A binder for this site on RelE, an addiction module toxin from Desulfitobacteriaceae, faces a problem of mixed chemistry. Aromatic and aliphatic side chains lie among acids, amides and hydroxyls, so any oily surface has to be covered without stranding its polar neighbours. The candidate is a helical minibinder of 93 residues. All structures and changes in binding here come from computation, not from experiment.

Target sequence: MRFYKGWNIIKIKYKNKKIQKQCTDYCLAKKDFGVQVAEKLFSLIEFINNACNLNDVAVIPTHHLHPLHGARNGEFSLDLGRRLGWRLIVIPLNDEGNKWDTNDISIIYKSTSVILVLEVSNHYE

Starting binder, the first running best: MIKIILEFIKKVRELLKKGDIDEAEKIVEELMEEFKKYANKDDEKSRGIFLMLNYIRDELKKAKKDEESKKEFMKVMAKMLMNIYRRLKKAQQ

Co-folded model of the target and the binder:
């Protein structure tokens, strides 16, 4: 397969205007999260914008892409830099724009072309 | 010029296909220096490309230390470089 043909590229949606601005306005991200987290956030966003599917994101160990459980079922975490303690929380969406109803991570990673960004989170104390 | 940057990207992609991580990483560093000259202004889109190049350089350095599971990793890095190539070529017009 040639790289130069049309690509399926992950499209990014945002839960609300606040998170959208935080992920698209670099100056605001630096103000809200600090320079280091903002750099990692924008690098990750650029990576996702150039990825064909979530499997491309998952095969890079630095991202530590993994599902959350319990009350956060259907949500996935991505690291924003080793030892920074910040994470990007996303929901992979199926072709209908809903959470996947399968438990098969391989299907979700290979078939997701749209994600919903929920938040940039620092949950350590 | 942008032609030099595009040729560096092609060269890195070829090196990644051969599995020559050491040379690929060296050329990515040269590419980053050339891109700084090309992107003199504080441009948001140029920042995105530089951040991605810096990410690729850092991941290649890690891959040099850990020889496992290289094929999918190299394939993803080559995809990222081709996307950068396309964006730069489109901006040239």
């Amino acid at each position: 397969m040639r790289f130069y043909k049309g690509w399926n590229i992950i499209k990014i949606k945002y839960k609300n205007k606040k998170i959208q601005k935080q992920c698209t306005d670099y100056c605001l991200a630096k103000k809200d999260f600090g320079v280091q987290v903002a750099e990692k956030l924008f690098s990750l966003i650029e990576f996702i914008n150039n990825a064909c599917n979530l499997n491309d994101v998952a095969v890079i160990p630095t991202h530590h892409l993994h599902p959350l459980h319990g009350a956060r079922n259907g949500e996935f975490s991505l690291d924003l830099g080793r030892r920074l303690g910040w994470r990007l929380i996303v929901i992979p969406l199926n072709d209908e724009g809903n959470k996947w109803d399968t438990n098969d991570i391989s299907i979700i990673y290979k078939s997701t072309s749209v994600i919903l960004v929920l938040e940039v989170s620092n949950h350590y104390e | 010029m942008i032609k030099i940057i595009l040729e560096f990207i092609k060269k890195v992609r070829e090196l990644l296909k051969k599995g020559d991580i050491d040379e690929a990483e060296k050329i990515v560093e040269e590419l980053m220096e050339e891109f700084k000259k090309y992107a003199n202004k504080d441009d948001e889109k140029s920042r995105g490309i530089f951040l991605m190049l810096n990410y690729i350089r850092d991941e290649l350095k890690k891959a040099k230390k850990d020889e496992e599971s290289k094929k999918e990793f190299m394939k993803v890095m080559a995809k990222m470089l081709m996307n950068i190539y396309r964006r730069l070529k489109k901006a040239q017009q």

Mutations are always in the binder, and each variant is made from and compared with the running best.

True or false: R86H+R87K is predicted to weaken binding.

Result: False; predicted binding barely shifts. Lys87 preserves the salt bridge to the target's Glu46. His86 gives up arginine's hydrogen bond to the target's Phe3 backbone and its contact with Trp7, which suggests these contribute little. The starting design stays.

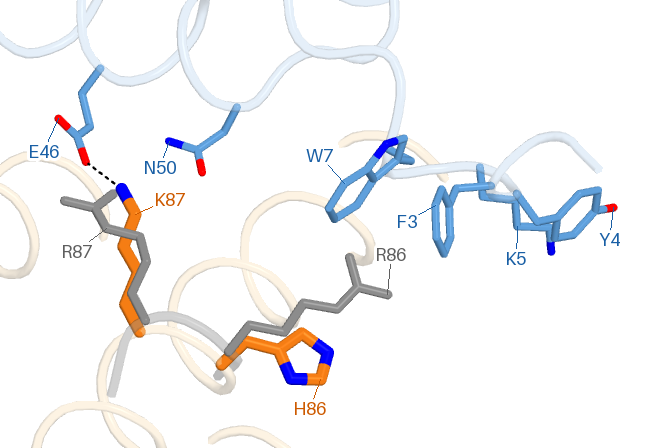
R86H+R87K near the target's Phe3, Trp7 and Glu46, with old side chains gray, new ones orange and target residues blue. Dashes in these pictures mark polar contacts in a single prediction; only those that persist from model to model count as bonds in the text.

Is Y55R+N83D expected to be deleterious?

Result: Yes, deleterious in the prediction, and it is dropped. Tyr55 lay against the target's Phe47 and hydrogen-bonded to His63, while Asn83 hydrogen-bonded to the side chain and backbone of the target's Asn50. With both positions charged, the binder cannot be placed reliably, and either mutation could be responsible.

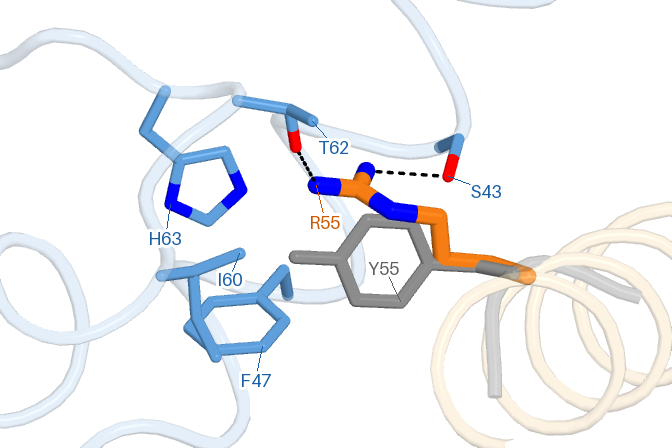
Y55R beside the target's Phe47 and His63.

Does K79R+M80A improve modelled binding, or is it a liability?

Result: It improves modelled binding and becomes the running best. In helix 4, Arg79 keeps lysine's salt bridge to the target's Asp56 and its contact with Cys52. Ala80 only grazes the target's Phe47 and Asn50, where methionine rested. The binder's Met77 now reaches Phe47 and its Arg87 hydrogen-bonds to Asn50. A smaller side chain may let the helix settle closer, though neither mutation is tested alone.

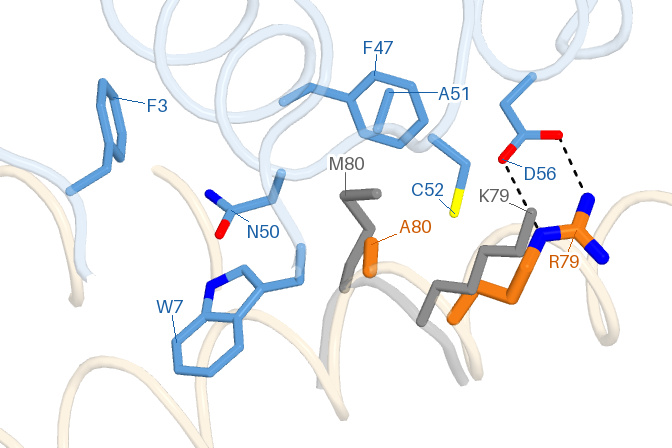
K79R+M80A with the target's Phe47, Asn50, Cys52 and Asp56.

True or false: M52F+K90A makes a weaker binder in the model.

Result: False; modelled binding hardly moves, and the running best stands. Phe52 keeps methionine's contact with the target's Glu46 but loses Phe47, while the binder's Tyr55 picks up the target's Ser43. Neither residue at position 90 engages the target steadily.

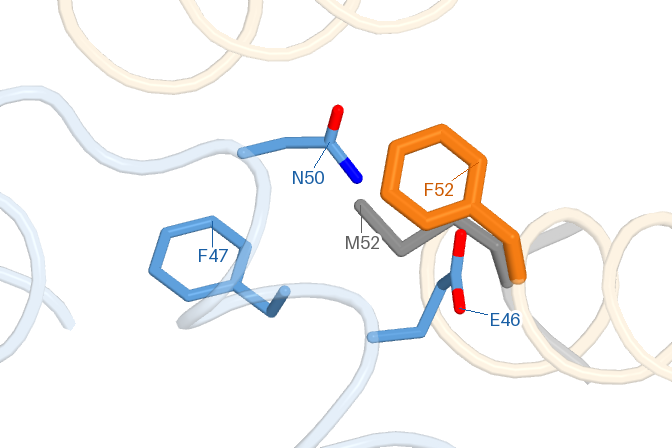
M52F near the target's Glu46 and Phe47.

Is N83D predicted to be deleterious?

Result: Yes, severely, and it is discarded. Asn83 touched the target's Trp7 and Asn50 and hydrogen-bonded to the Asn50 backbone; with aspartate, no reliable complex emerges. The two side chains are almost the same shape, so the likely cause is trading a neutral hydrogen-bond donor for a negative charge that is costly to bury.

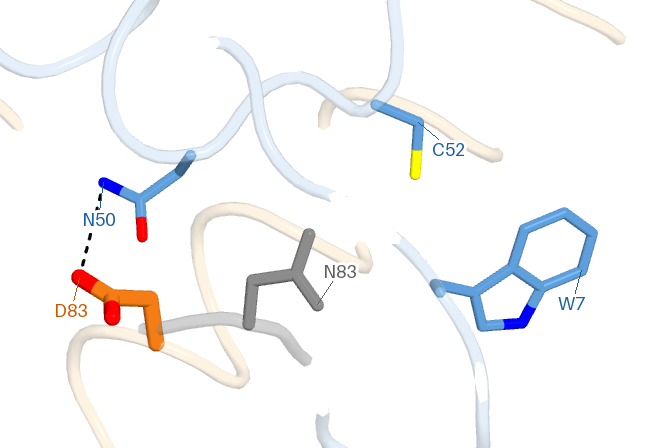
N83D beside the target's Trp7 and Asn50.

Does R47H+V76S help or hinder computed binding?

Result: Neither; it is computed to be neutral and is not kept. His47 touches the target's Tyr26, as arginine did. Valine at 76 nestled among the target's Phe47, Asp56, Val59 and Ile60. Serine keeps only Asp56 but hydrogen-bonds to its backbone, perhaps offsetting the lost hydrophobic contact.

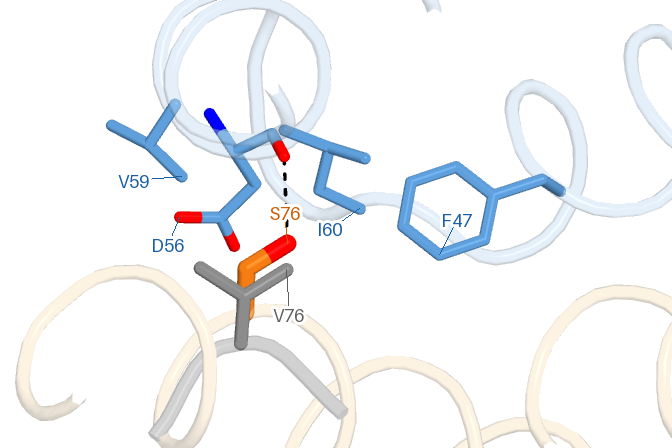
V76S among the target's Phe47, Asp56, Val59 and Ile60.

True or false: K62N+V76Y is expected to weaken binding.

Result: True; predicted binding is far weaker, so the pair is dropped. Lys62 had hydrogen-bonded to the target's Thr62, and the variant has no dependable bound arrangement. Tyrosine may be too large for a niche that accepts valine or serine, but K62N could share the blame.

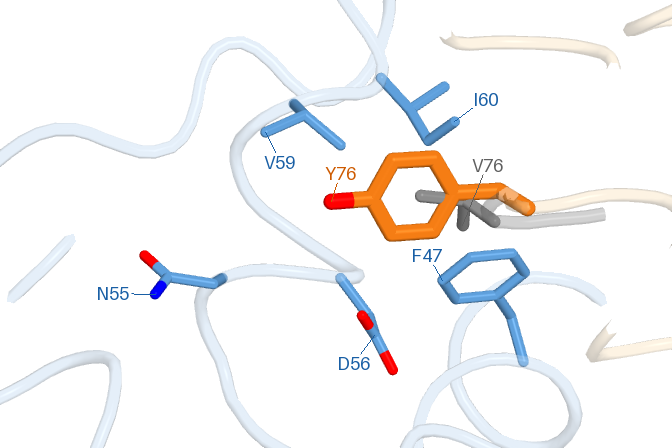
V76Y with the target's Phe47, Asp56, Val59 and Ile60.

Is Y55L deleterious to modelled binding?

Result: No, it is neutral in the model, and Tyr55 stays. Leucine cannot hydrogen-bond to the target's His63 and only brushes it, Ser43 and Phe47. That bond appears dispensable, though new contacts from the binder's Glu44 to the target's Phe42, and from Glu59 to Ile60, may compensate.

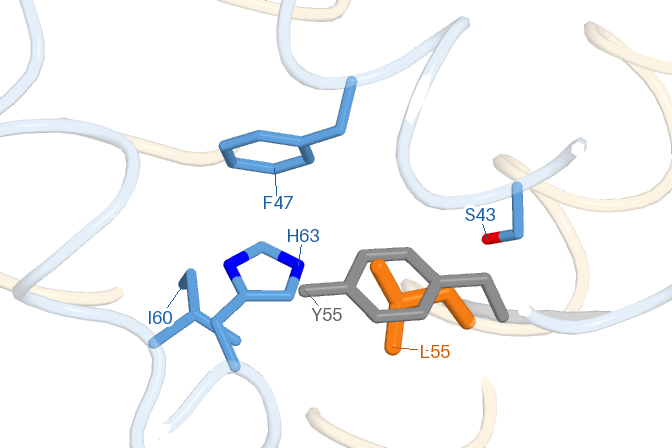
Y55L near the target's Ser43, Phe47 and His63.

Does L51W improve predicted binding, or is it a liability?

Result: It greatly improves predicted binding and joins the running best. Leucine, in helix 3, met the target's Glu39 and Ser43. Tryptophan spans Tyr26, Glu39, Phe42 and Glu46, and its broad ring probably covers aromatic surface that leucine left open. The binder's Asn54 also gains a hydrogen bond to the target's Ser43, and its Asn40 replaces its Arg47 against Tyr26.

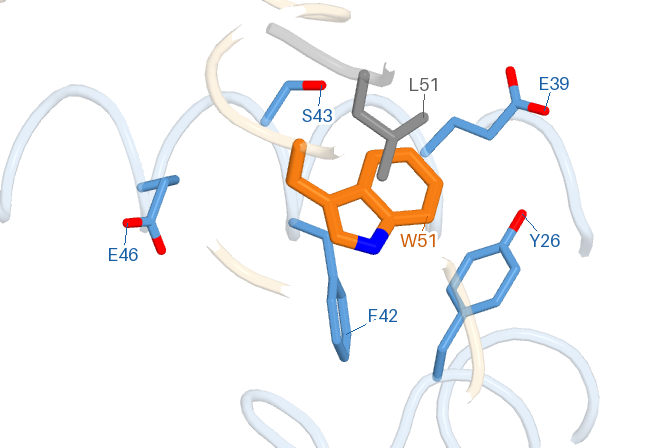
L51W among the target's Tyr26, Glu39, Phe42 and Glu46.

True or false: M52Y+N54T lowers computed affinity.

Result: True; computed affinity falls, and the pair is rejected. Tyr52 meets the target's Glu46 and Phe47, as methionine did. Thr54 touches the target's Ser43 but lacks asparagine's hydrogen bond. Since phenylalanine was tolerated at 52, the lost bond is a plausible cause, though tyrosine is not ruled out.

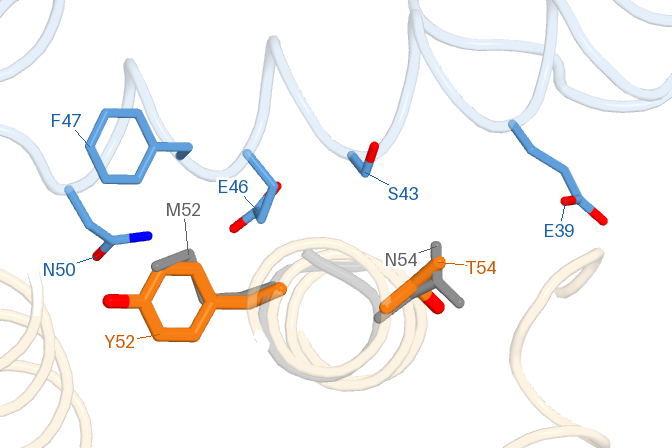
M52Y+N54T beside the target's Ser43, Glu46 and Phe47.

Is M77V expected to harm binding?

Result: No, the prediction is neutral, and Met77 remains. The shorter valine no longer reaches the target's Phe47, but the binder's Phe73 gains contact with the target's Ile60 and Pro61, possibly making up the difference.

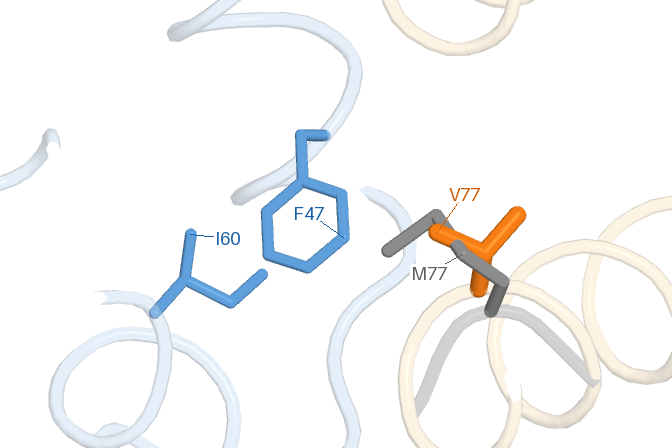
M77V near the target's Phe47 and Ile60.

Is R47K+W51F an asset or a liability in the model?

Result: Neither; modelled binding is about the same, and the running best holds. Lys47 retains arginine's hydrogen bond to the target's Thr24 backbone. Phe51 loses Glu39 but still covers the target's Tyr26, Phe42 and Glu46, and its backbone hydrogen-bonds to Ser43. An aromatic ring, rather than tryptophan specifically, seems to be what counts.

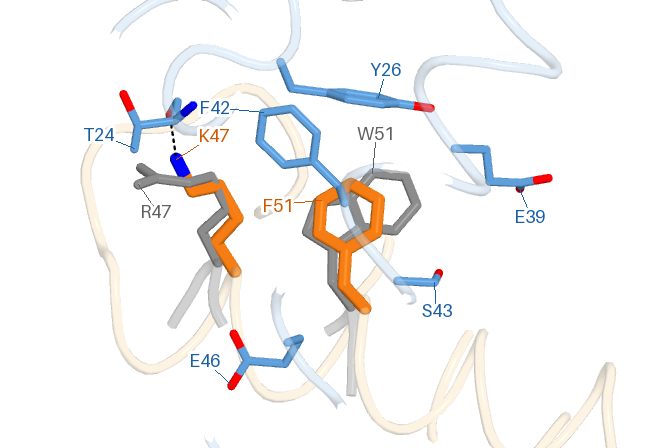
R47K+W51F with the target's Thr24, Tyr26, Phe42, Ser43 and Glu46.

True or false: Y55F+N83K is predicted to make a weaker binder.

Result: True, much weaker in the prediction, and it is discarded. Phe55 keeps the target's Ser43 and Phe47 and gains Ile60, but loses His63. Lys83 still hydrogen-bonds to the target's Asn50 backbone but leaves Ile9, and the binder's Ala80 loses Asn50. Because Y55L shed the His63 bond harmlessly, suspicion falls on the long, charged lysine, though it is not tested alone.

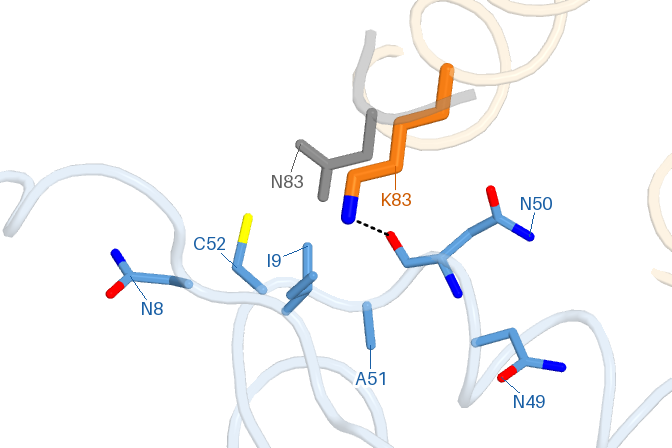
N83K near the target's Ile9 and Asn50.

Is I84L deleterious to computed binding?

Result: No; it is computed to be advantageous and enters the running best. Leucine touches the target's Asn50 more lightly than isoleucine did, while the binder's Met52 and Asn83 gain packing against that residue. The direct contact does not explain the gain; leucine may suit the helix better or let its neighbours settle.

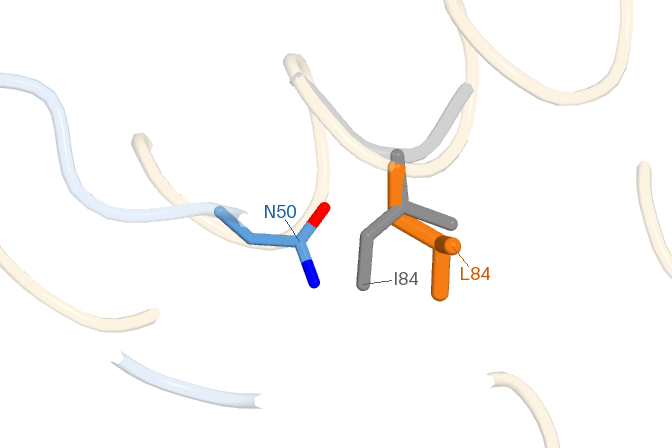
I84L beside the target's Asn50.

Does Q92E help or hurt predicted binding?

Result: Neither; it is predicted to be neutral and is not kept. Position 92, near the binder's C-terminus, has no lasting target contact as amide or acid, so the charge probably faces solvent.

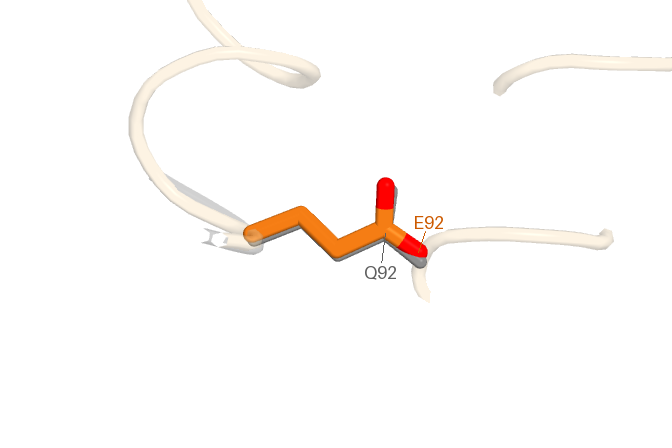
Q92E, with no target residue close enough to be drawn.

True or false: R57K weakens modelled binding.

Result: False; modelled binding scarcely changes, and Arg57 stays. The swap conserves positive charge at a helix 3 position where neither side chain holds on to the target.

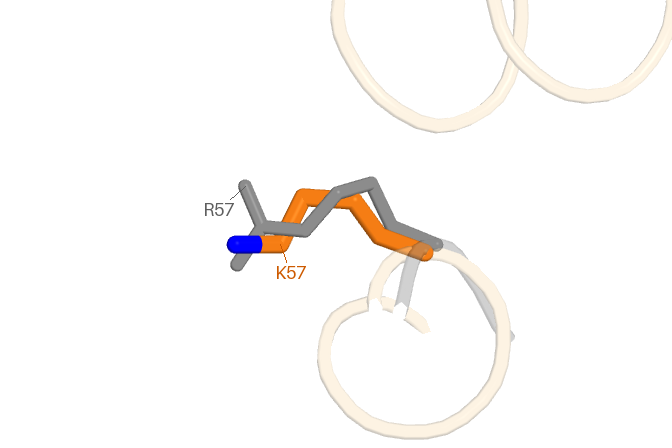
R57K, with no target residue near enough to show.

Is G48S+M82P expected to be deleterious?

Result: No, it is neutral in the prediction and is not carried forward. Ser48 hydrogen-bonds to the target's Glu46, which glycine only skimmed. Pro82 grazes the target's Tyr4, where methionine had no stable contact. Proline usually strains a helix, so a gain and a cost could be cancelling.

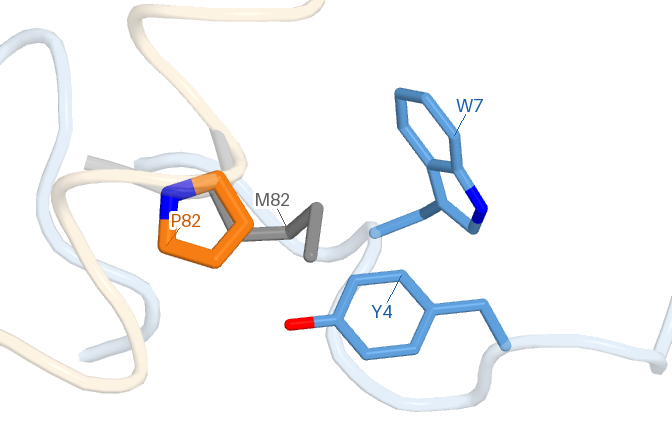
M82P near the target's Tyr4 and Trp7.

The best design overall carries L51W+K79R+M80A+I84L. Its interface is modelled with confidence, and it is predicted to bind far better than the starting design.

Final sequence: MIKIILEFIKKVRELLKKGDIDEAEKIVEELMEEFKKYANKDDEKSRGIFWMLNYIRDELKKAKKDEESKKEFMKVMARALMNLYRRLKKAQQ

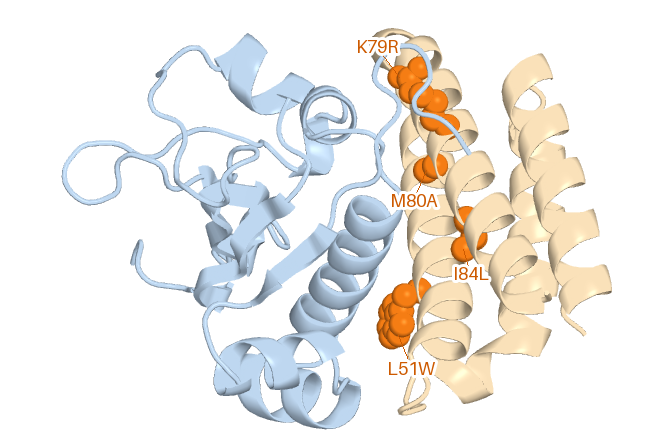
The whole final complex, with the target pale blue, the binder pale orange and side chains that differ from the start as orange spheres.

The predictions favor an interface carried by helices 3 and 4. Binder position 51 calls for an aromatic ring, tryptophan or phenylalanine, over the target's Tyr26 and Phe42. Position 83 does best with neutral asparagine, hydrogen-bonded to the target's Asn50 backbone, and position 84 prefers leucine to isoleucine. Arg79, bridging to the target's Asp56, and the small Ala80 are favored as a pair. Binder positions 52, 55, 76 and 77 surround the target's Phe47 and each tolerates some change, while Asn54 is worth keeping for its hydrogen bond to the target's Ser43.

The clearest thing the predictions disfavor is aspartate at binder position 83. On the weaker evidence of paired mutations, they also warn against lysine at 83, a bulky ring at 76 and threonine at 54.